# Fitting a minibinder to a Sphingopyxis host cell attachment protein

The surface this binder covers is mostly helical, mixing exposed hydrophobic and charged side chains, with a polar loop along one edge. It belongs to the host cell attachment protein of Sphingopyxis sp. Root1497, and the sequence shown may be a single domain.

Target: MQLPHGAHVAVADGERFVLFRNDGDAAIINLVDAVSPEVETSNRSGASPEVRDLDERGHAAGVAALLNKRVLDNDIEKLLIVADPHTLGVMRGHYHGELEKRLIGEIAKTLTNADTAQIEQAISAA

Starting binder, 94 residues: HLTREERRAAARLFFIILYVAMEGIQDEKEVRLLAEYIRRLSERAQRELLRLLAEFVPEEVVENLIRALQSGDEEEIRRALEEVRRRIRERYGQ

Backbone model:
């Protein structure tokens, strides 16, 4: 897909969240770190399904809340979200209407362990 | 300075609190799990949790929530979470 200059890219899964900004253009995507809390949670071996579900849903909802805040503060004008299908499904339930207006797309892939070049390639191919 | 483990623990509880506040309490287990999580946090991690939540609601509301969670009183916790929800809706509501 084409990613405008200055568009933000949120990359999340059930444990992690990173925010980027495209400092390049639609022809040459160049993702740089945007200011965001670096957050990690993890599903622990032996945790009950109920605890893991609360952790994953809490993380996804919290990421959506942070993005809503950034949009409402006018820090994000155009947003692409990259997350696994489960995380994305939970996030969608928490989008503010202004976030929905600024959402340029969603990519249902787990890319939180990918390097920046791999994320850029996945966006280009989408 | 926070350790990575402390930062992760604070962030975990921060996200769960936001989720529960926005959705409303769906299950009594949620209240008990929140109280359990807060008791496991170091003092430094609790200050980080306060810093994270204070971006969304006034600091005194967060302090009251932390005290309620530490008390383990379910009714006090419910009231504190509802106040967090109300303040988020006032500021960021749809």
């Amino acid at each position: 897909m084409q990613l405008p200059h200055g568009a933000h890219v949120a990359v999340a899964d059930g444990e992690r969240f990173v925010l980027f900004r495209n400092d390049g253009d639609a022809a040459i995507i160049n993702l740089v770190d945007a200011v965001s809390p670096e957050v990690e949670t993890s599903n622990r071996s032996g945790a009950s399904p109920e605890v893991r579900d609360l952790d994953e849903r809490g993380h996804a909802a919290g990421v959506a809340a942070l993005l809503n805040k950034r949009v409402l503060d006018n820090d994000i004008e155009k947003l692409l979200i990259v997350a696994d299908p489960h995380t994305l499904g939970v996030m969608r339930g928490h989008y503010h209407g202004e976030l929905e207006k600024r959402l340029i797309g969603e990519i249902a892939k787990t890319l939180t362990n990918a390097d920046t070049a791999q994320i850029e390639q996945a966006i280009s191919a989408a | 300075h926070l350790t990575r483990e402390e930062r992760r623990a604070a962030a975990r509880l921060f996200f769960i609190i936001l989720y529960v506040a926005m959705e409303g309490i769906q299950d009594e287990k949620e209240v008990r799990l929140l109280a359990e999580y807060i008791r496991r946090l170091s003092e430094r991690a609790q200050r980080e949790l306060l810093r994270l939540l204070a971006e969304f609601v006034p600091e005194e509301v967060v302090e009251n929530l932390i005290r309620a969670l530490q008390s383990g009183d379910e009714e006090e916790i419910r009231r504190a979470l509802e106040e967090v929800r109300r303040r988020i809706r006032e500021r960021y509501g749809q």

Structures and outcomes alike are computational: a prediction, not an assay, decides each verdict. Each step mutates the working design, the best binder so far.

## Step 1: K29R

Q: Binder Lys29, in helix 2, forms a salt bridge with target Glu50. Does K29R undermine the working design?

A: No, it is predicted to keep pace. Arginine keeps the charge but only grazes Glu50, suggesting that this bridge contributes little. The starting binder stays.

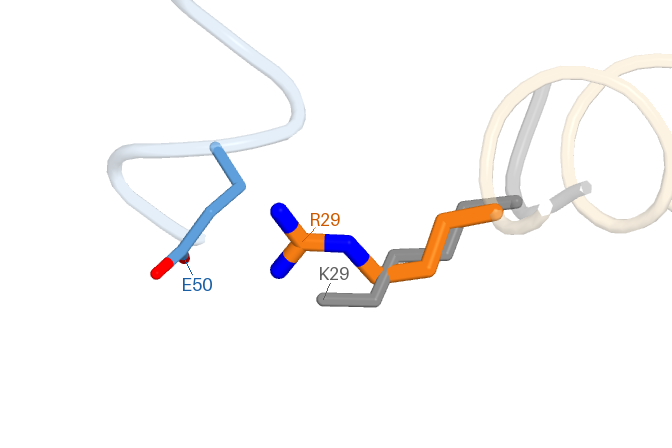
K29R beside target Glu50, with the old side chain gray, the new one orange and target residues blue. Here and below, any dashes link polar atoms that lie close in one sampled model; only those that persist from model to model count as bonds in the text.

## Step 2: F56K/Q94M

Q: Binder Phe56, in helix 3, packs against target Ala65, Leu66 and Lys69, while the terminal Gln94 hydrogen-bonds to the backbone of target Tyr95. Would F56K/Q94M bind more weakly or more strongly?

A: More weakly, the prediction says, with no reliable placement. Lysine may suit a hydrophobic patch beside Lys69 poorly, though either mutation could be responsible. Both are dropped.

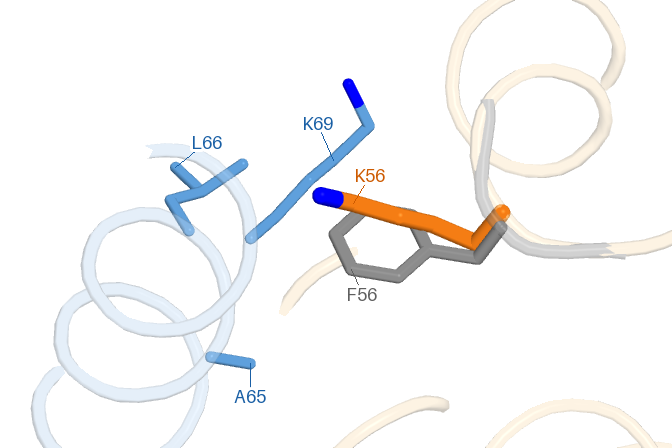
F56K overlaid on the earlier pose, with target Ala65, Leu66 and Lys69.

## Step 3: F14I/M22F

Q: In binder helix 1, Phe14 rests on target Leu66, and Met22 on Ala61, Ala65 and His94. Is F14I/M22F a weaker or stronger partner?

A: Weaker, it appears from the model, which leaves the complex uncertain. Isoleucine may not reach Leu66, or a rigid ring may fit worse than flexible methionine. Neither is kept.

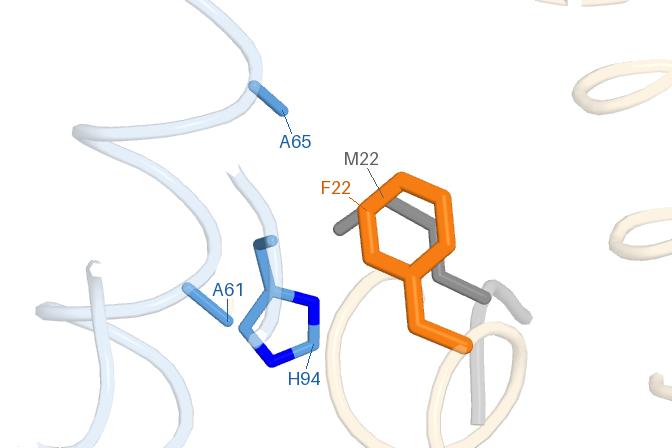
M22F with target Ala61, Ala65 and His94.

## Step 4: F15M/E30G

Q: Binder Phe15, in helix 1, packs on target Val39, His59, Gly62, Val63 and Leu66; Glu30 in helix 2 skims target Leu54. How does F15M/E30G bind by comparison?

A: It is predicted to bind about as well. Methionine covers the same patch except Leu66, and glycine makes no lasting contact. The ring seems dispensable, but the working design stands.

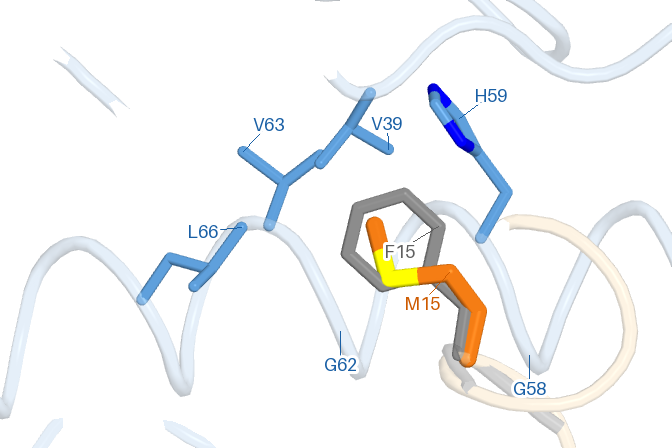
F15M among target Val39, His59, Gly62, Val63 and Leu66.

## Step 5: E23Q

Q: Binder Glu23, in helix 1, hydrogen-bonds to target His94. Does E23Q undermine the interface?

A: No, predicted binding holds level. Glutamine lets go of His94, as does binder Met22, so these contacts look inessential here. Glu23 stays.

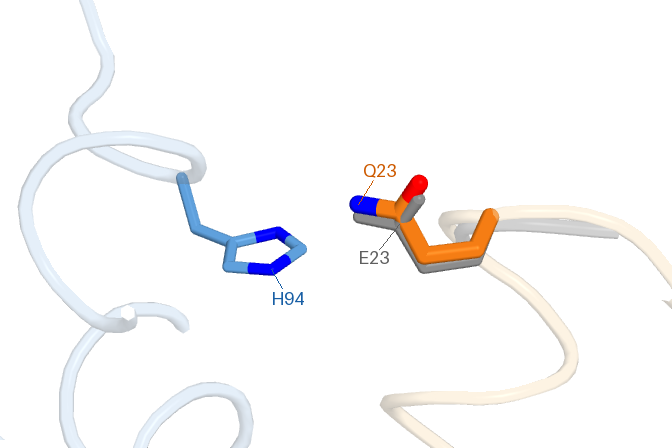
E23Q beside target His94.

## Step 6: L18Q/Q94N

Q: Binder Leu18, in helix 1, lies over target Gly62, and Gln94 meets target Tyr95 and His96. Would L18Q/Q94N bind more weakly or more strongly?

A: Probably neither; the predictions are roughly equal. Gln18 brushes Gly62 and Ala65, and Asn94 disengages. Binder Met22 loses target Ala61 and Ala65 while Phe15 gains target Thr41, perhaps partly compensating. The pair is set aside.

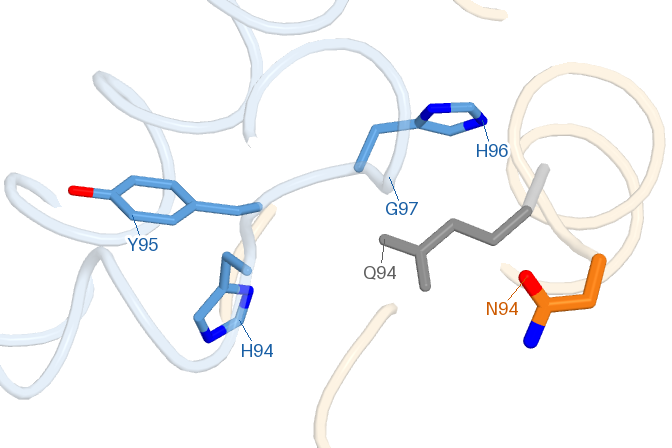
Q94N near target His94, Tyr95, His96 and Gly97.

## Step 7: Y19W/Y92H

Q: Binder Tyr19, in helix 1, packs on target Leu54, Arg57, Gly58 and Ala61 and hydrogen-bonds to Arg57. Tyr92, in helix 5, covers target Lys69 and Leu72. Is Y19W/Y92H a weaker or stronger partner?

A: Weaker in the prediction, with no dependable docking. Tryptophan may crowd its site, or histidine may be too polar for Leu72. Both tyrosines stay.

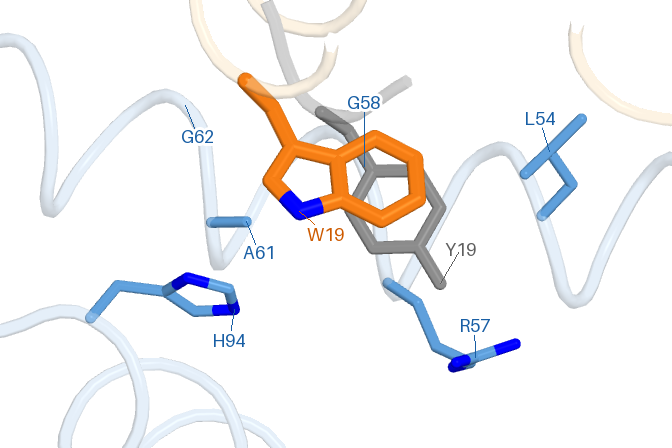
Y19W with target Leu54, Arg57, Gly58 and Ala61.

## Step 8: G93N/Q94F

Q: The binder's tail, Gly93 and Gln94, touches target His96, with a backbone hydrogen bond from Gly93. How does G93N/Q94F compare?

A: Its modelled binding is much the same. Asn93 hardly reaches His96, while Phe94 settles on target Asn68 and Leu72, apparently trading polar contacts for packing. The working design is unchanged.

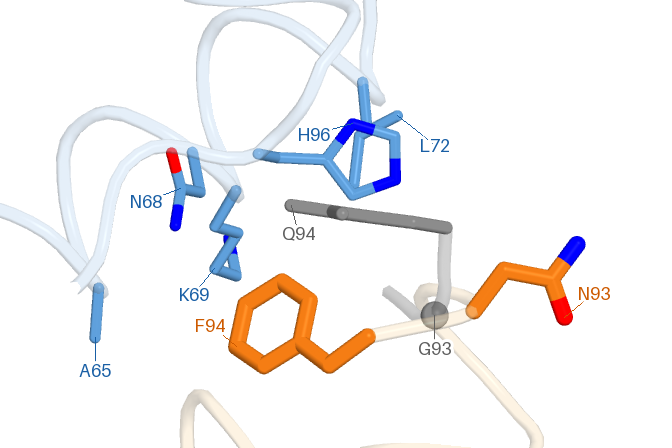
G93N/Q94F with the old binder overlaid on the new pose, near target Asn68, Leu72 and His96.

## Step 9: A11Q/Y92F

Q: Binder Ala11, in helix 1, touches target Val39, and Tyr92 covers target Lys69 and Leu72. Does A11Q/Y92F undermine the working design?

A: No, it is predicted to build on it. Gln11 keeps Val39 and reaches the backbone of target Glu38 with a hydrogen bond. Phe92 packs on Leu72, and its backbone bonds to target His96. Either could explain the gain, which comes despite binder Met22 losing its packing. Both are carried forward.

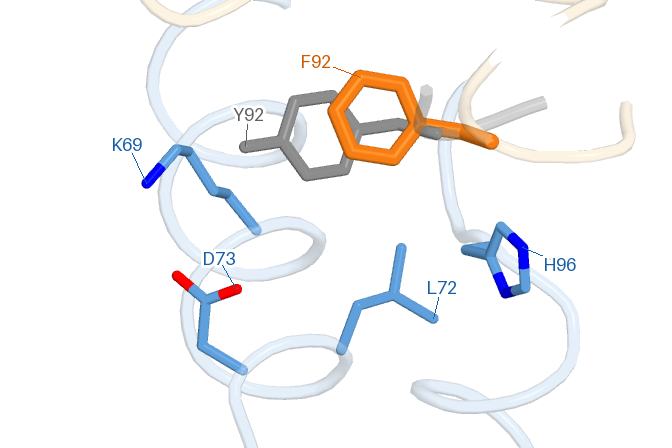
Y92F with target Lys69, Leu72, Asp73 and His96.

## Step 10: R8N/R12Y

Q: In binder helix 1, Arg8 forms a salt bridge with target Glu40, while Arg12 packs on target Thr41 and Asp55 and bonds to the Ser42 backbone. Would R8N/R12Y bind more weakly or more strongly?

A: Much more weakly, by prediction, and no trustworthy complex emerges. Removing both positive charges near acidic residues probably loosens the hold on the loop. The arginines stay.

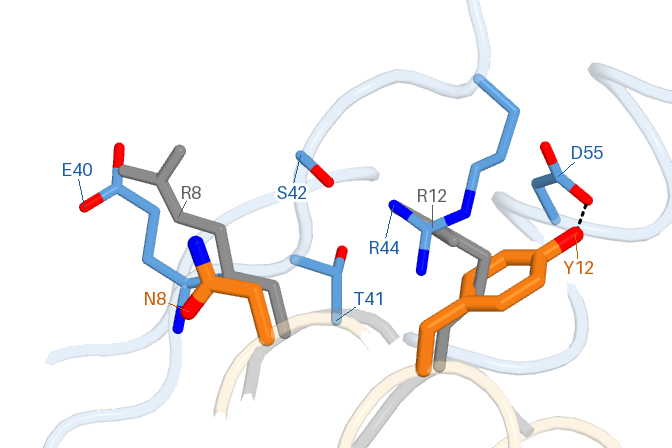
R8N/R12Y with target Glu40, Thr41, Ser42, Arg44 and Asp55.

## Step 11: F56Y

Q: Binder Phe56 lies against target Ala65, Leu66 and Lys69. Is F56Y a weaker or stronger partner?

A: Far stronger, it appears from the model. Tyrosine retains Ala65 and Lys69, binder Arg12 gains a salt bridge to target Asp55, and binder Tyr19 reaches target Val90. The added hydroxyl may reseat the binder, although the local contacts alone do not explain so large a gain. Tyr56 joins the working design.

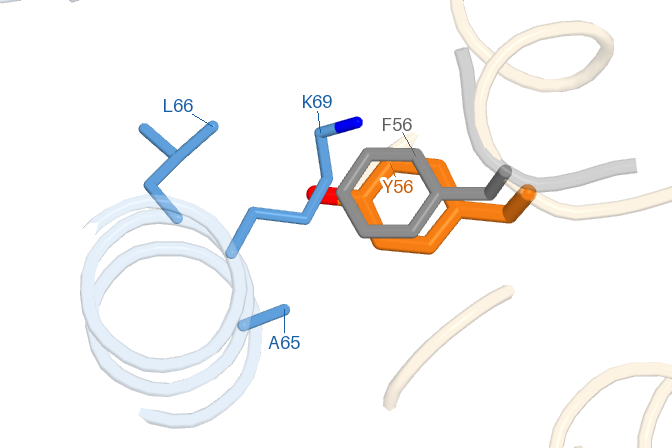
F56Y with target Ala65, Leu66 and Lys69.

## Step 12: F15L/Y56E

Q: Binder Phe15 now spans target Val39, Thr41, Gly58, His59, Gly62 and Leu66, and Tyr56 packs on target Ala65 and Lys69. How does F15L/Y56E compare?

A: It is predicted to bind far more weakly, with its position unresolved. Glutamate could pair with Lys69, but two packing rings vanish together and their effects cannot be separated. Both mutations are dropped.

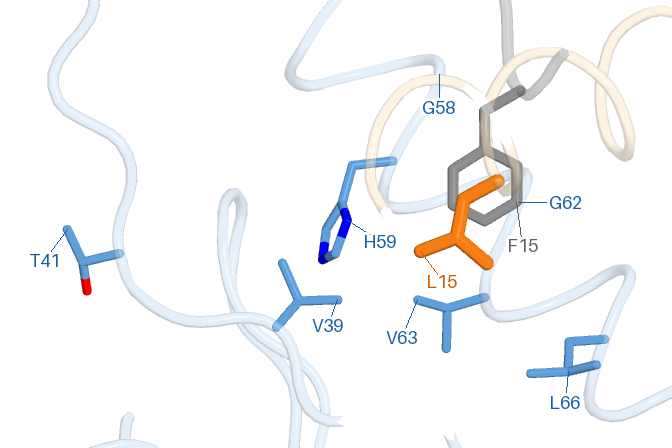
F15L among target Val39, Thr41, Gly58, His59, Gly62 and Leu66.

## Step 13: F15L

Q: Binder Phe15 occupies the same patch, between target Val39 and Gly62. Does F15L alone undermine the working design?

A: Yes, severely, in the prediction, again without a credible complex. Leucine alone could therefore account for step 12. Methionine was tolerated earlier, so the trouble may be leucine's branched shape. Phe15 stays.

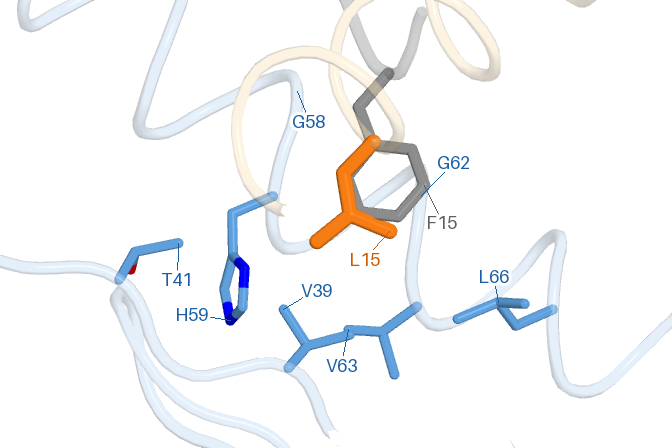
F15L as a single mutation, with target Val39, Gly58, His59, Gly62 and Val63.

## Step 14: V20W/K29M

Q: Binder Val20, in helix 1, lightly touches target Leu54, and Lys29 now only skims target Glu50. Would V20W/K29M bind more weakly or more strongly?

A: Far more weakly, the model suggests, and it cannot place the binder with confidence. Such faint contacts explain little; bulky tryptophan may disturb the binder's packing, or the lost charge may matter. Neither is kept.

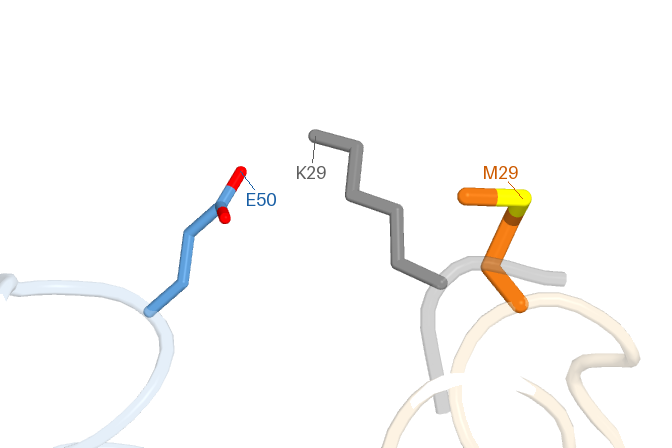
K29M overlaid on the earlier pose, beside target Glu50.

## Step 15: E55R

Q: Binder Glu55, in helix 3, forms a salt bridge with target Lys69. Is E55R a weaker or stronger partner?

A: Weaker, as computed. Arginine scarcely meets Lys69, probably because like charges repel. New bonds from binder Tyr19 and Glu30 to target Arg57 do not make up the loss. Glu55 stays.

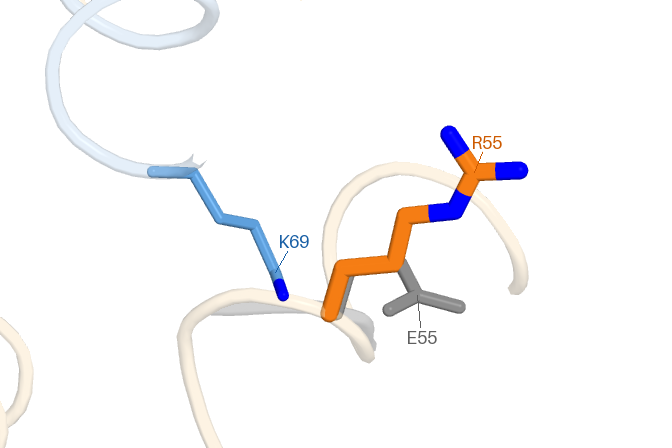
E55R beside target Lys69.

## Step 16: F15G/Q94N

Q: Binder Phe15 bridges the target's Val39 loop and Gly62 helix, while Gln94 rests on target His96. How does F15G/Q94N compare?

A: It is predicted to bind more tightly. Gly15 only grazes target Gly58, Ala61 and Gly62, and Asn94 has no steady partner. Binder Arg12 gives up its salt bridge to target Asp55 but gains Asn43 and a bond to the Thr41 backbone; binder Gln11 releases target Glu38. Removing the ring may let helix 1 settle against the loop, though neither mutation is tested alone. Both are carried forward.

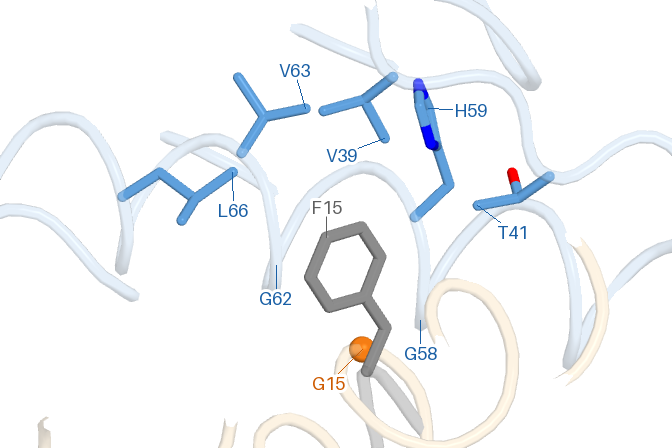
F15G with target Val39, Thr41, Gly58, His59 and Gly62.

## Step 17: Q11A/G15L

Q: Binder Gln11 packs on target Val39 and now bonds to the Glu40 backbone, while Gly15 skims target Gly58, Ala61 and Gly62. Does Q11A/G15L undermine the working design?

A: Yes, the predicted loss is large. Ala11 keeps only Val39. Leu15 packs on target Val39, His59 and Gly62, but binder Arg12 loses its bonds to the target's Thr41 and Ser42 backbone. Leucine may prop the helix away from the loop, and the missing glutamine may also count. Both are rejected.

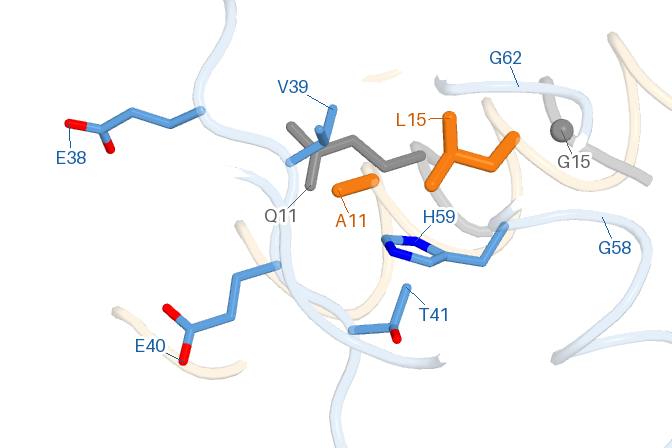
Q11A/G15L with target Val39, Glu40, Thr41, His59 and Gly62.

## Step 18: Y56R

Q: Binder Tyr56 now hydrogen-bonds to the backbone of target Ala65 and Leu66 and packs on Ala65 and Lys69. Would Y56R bind more weakly or more strongly?

A: More weakly, according to the model. Arginine holds only Ala65, and binder Arg8, Gln11 and Arg12 each lose a contact with the target loop. A positive charge probably sits less well against Lys69 than a ring does. Tyr56 stays.

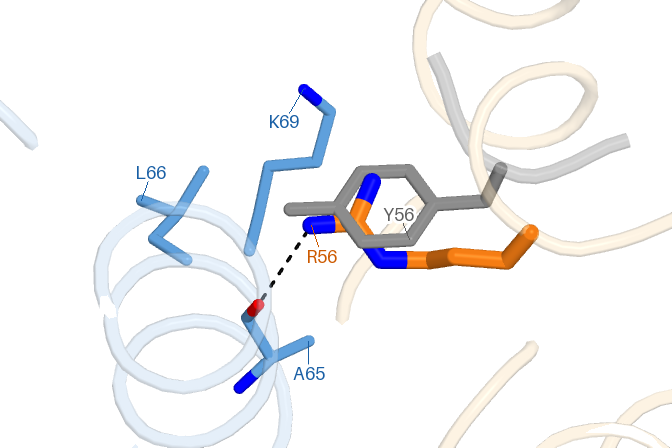
Y56R with target Ala65, Leu66 and Lys69.

## Step 19: R12F/E23S

Q: Binder Arg12 bonds to the backbone of target Thr41 and Ser42 and packs on Asn43 and Asp55; Glu23 bonds to target His94. Is R12F/E23S a weaker or stronger partner?

A: Much weaker, the prediction indicates. Phe12 touches only Asp55, and Ser23 loses His94. That second loss was tolerated in step 5, so suspicion falls on phenylalanine, whose ring cannot replace arginine's hydrogen bonds. Neither is kept.

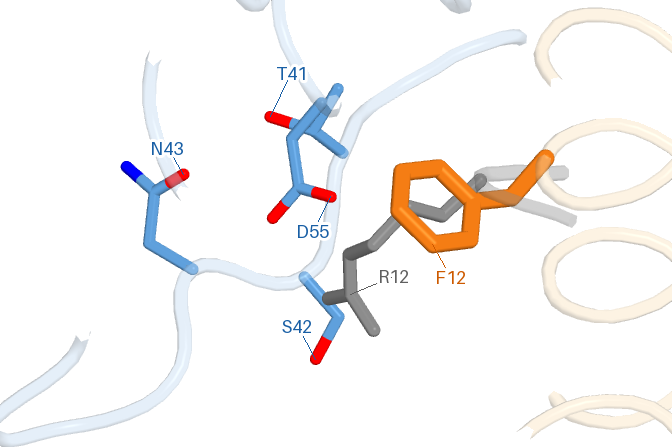
R12F with target Thr41, Ser42, Asn43 and Asp55.

## The resulting design

The best design comes from step 16 and carries A11Q/F15G/F56Y/Y92F/Q94N. Its interface is confidently modelled, and it is predicted to bind far better than the starting binder.

Final binder: HLTREERRAAQRLFGIILYVAMEGIQDEKEVRLLAEYIRRLSERAQRELLRLLAEYVPEEVVENLIRALQSGDEEEIRRALEEVRRRIRERFGN

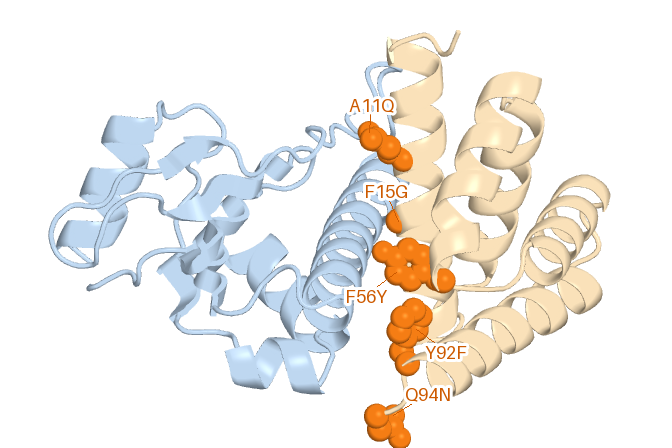
The final complex, with the target pale blue, the binder pale orange and side chains that differ from the start as orange spheres.

## What this target wants

The predictions favor long hydrogen-bond donors facing the target loop from Val39 to Asn43, supplied by binder Arg8, Gln11 and Arg12. Around target Ala65, Lys69 and Leu72, they favor binder Tyr56, the clearest single gain, with acidic Glu55 beside it and Phe92 nearby. Binder Phe14, Ile16, Tyr19 and Leu33 provide hydrophobic packing along the target surface from Val51 to Leu66, though none is tested alone.

Binder position 15 follows no simple size rule: glycine features in the best design, phenylalanine and methionine are workable, and every leucine variant fares badly. The predictions also argue against positive charges at binder positions 55 and 56 and, less directly, an aromatic ring at 12. The binder's tail and its contact with target His94 appear more forgiving.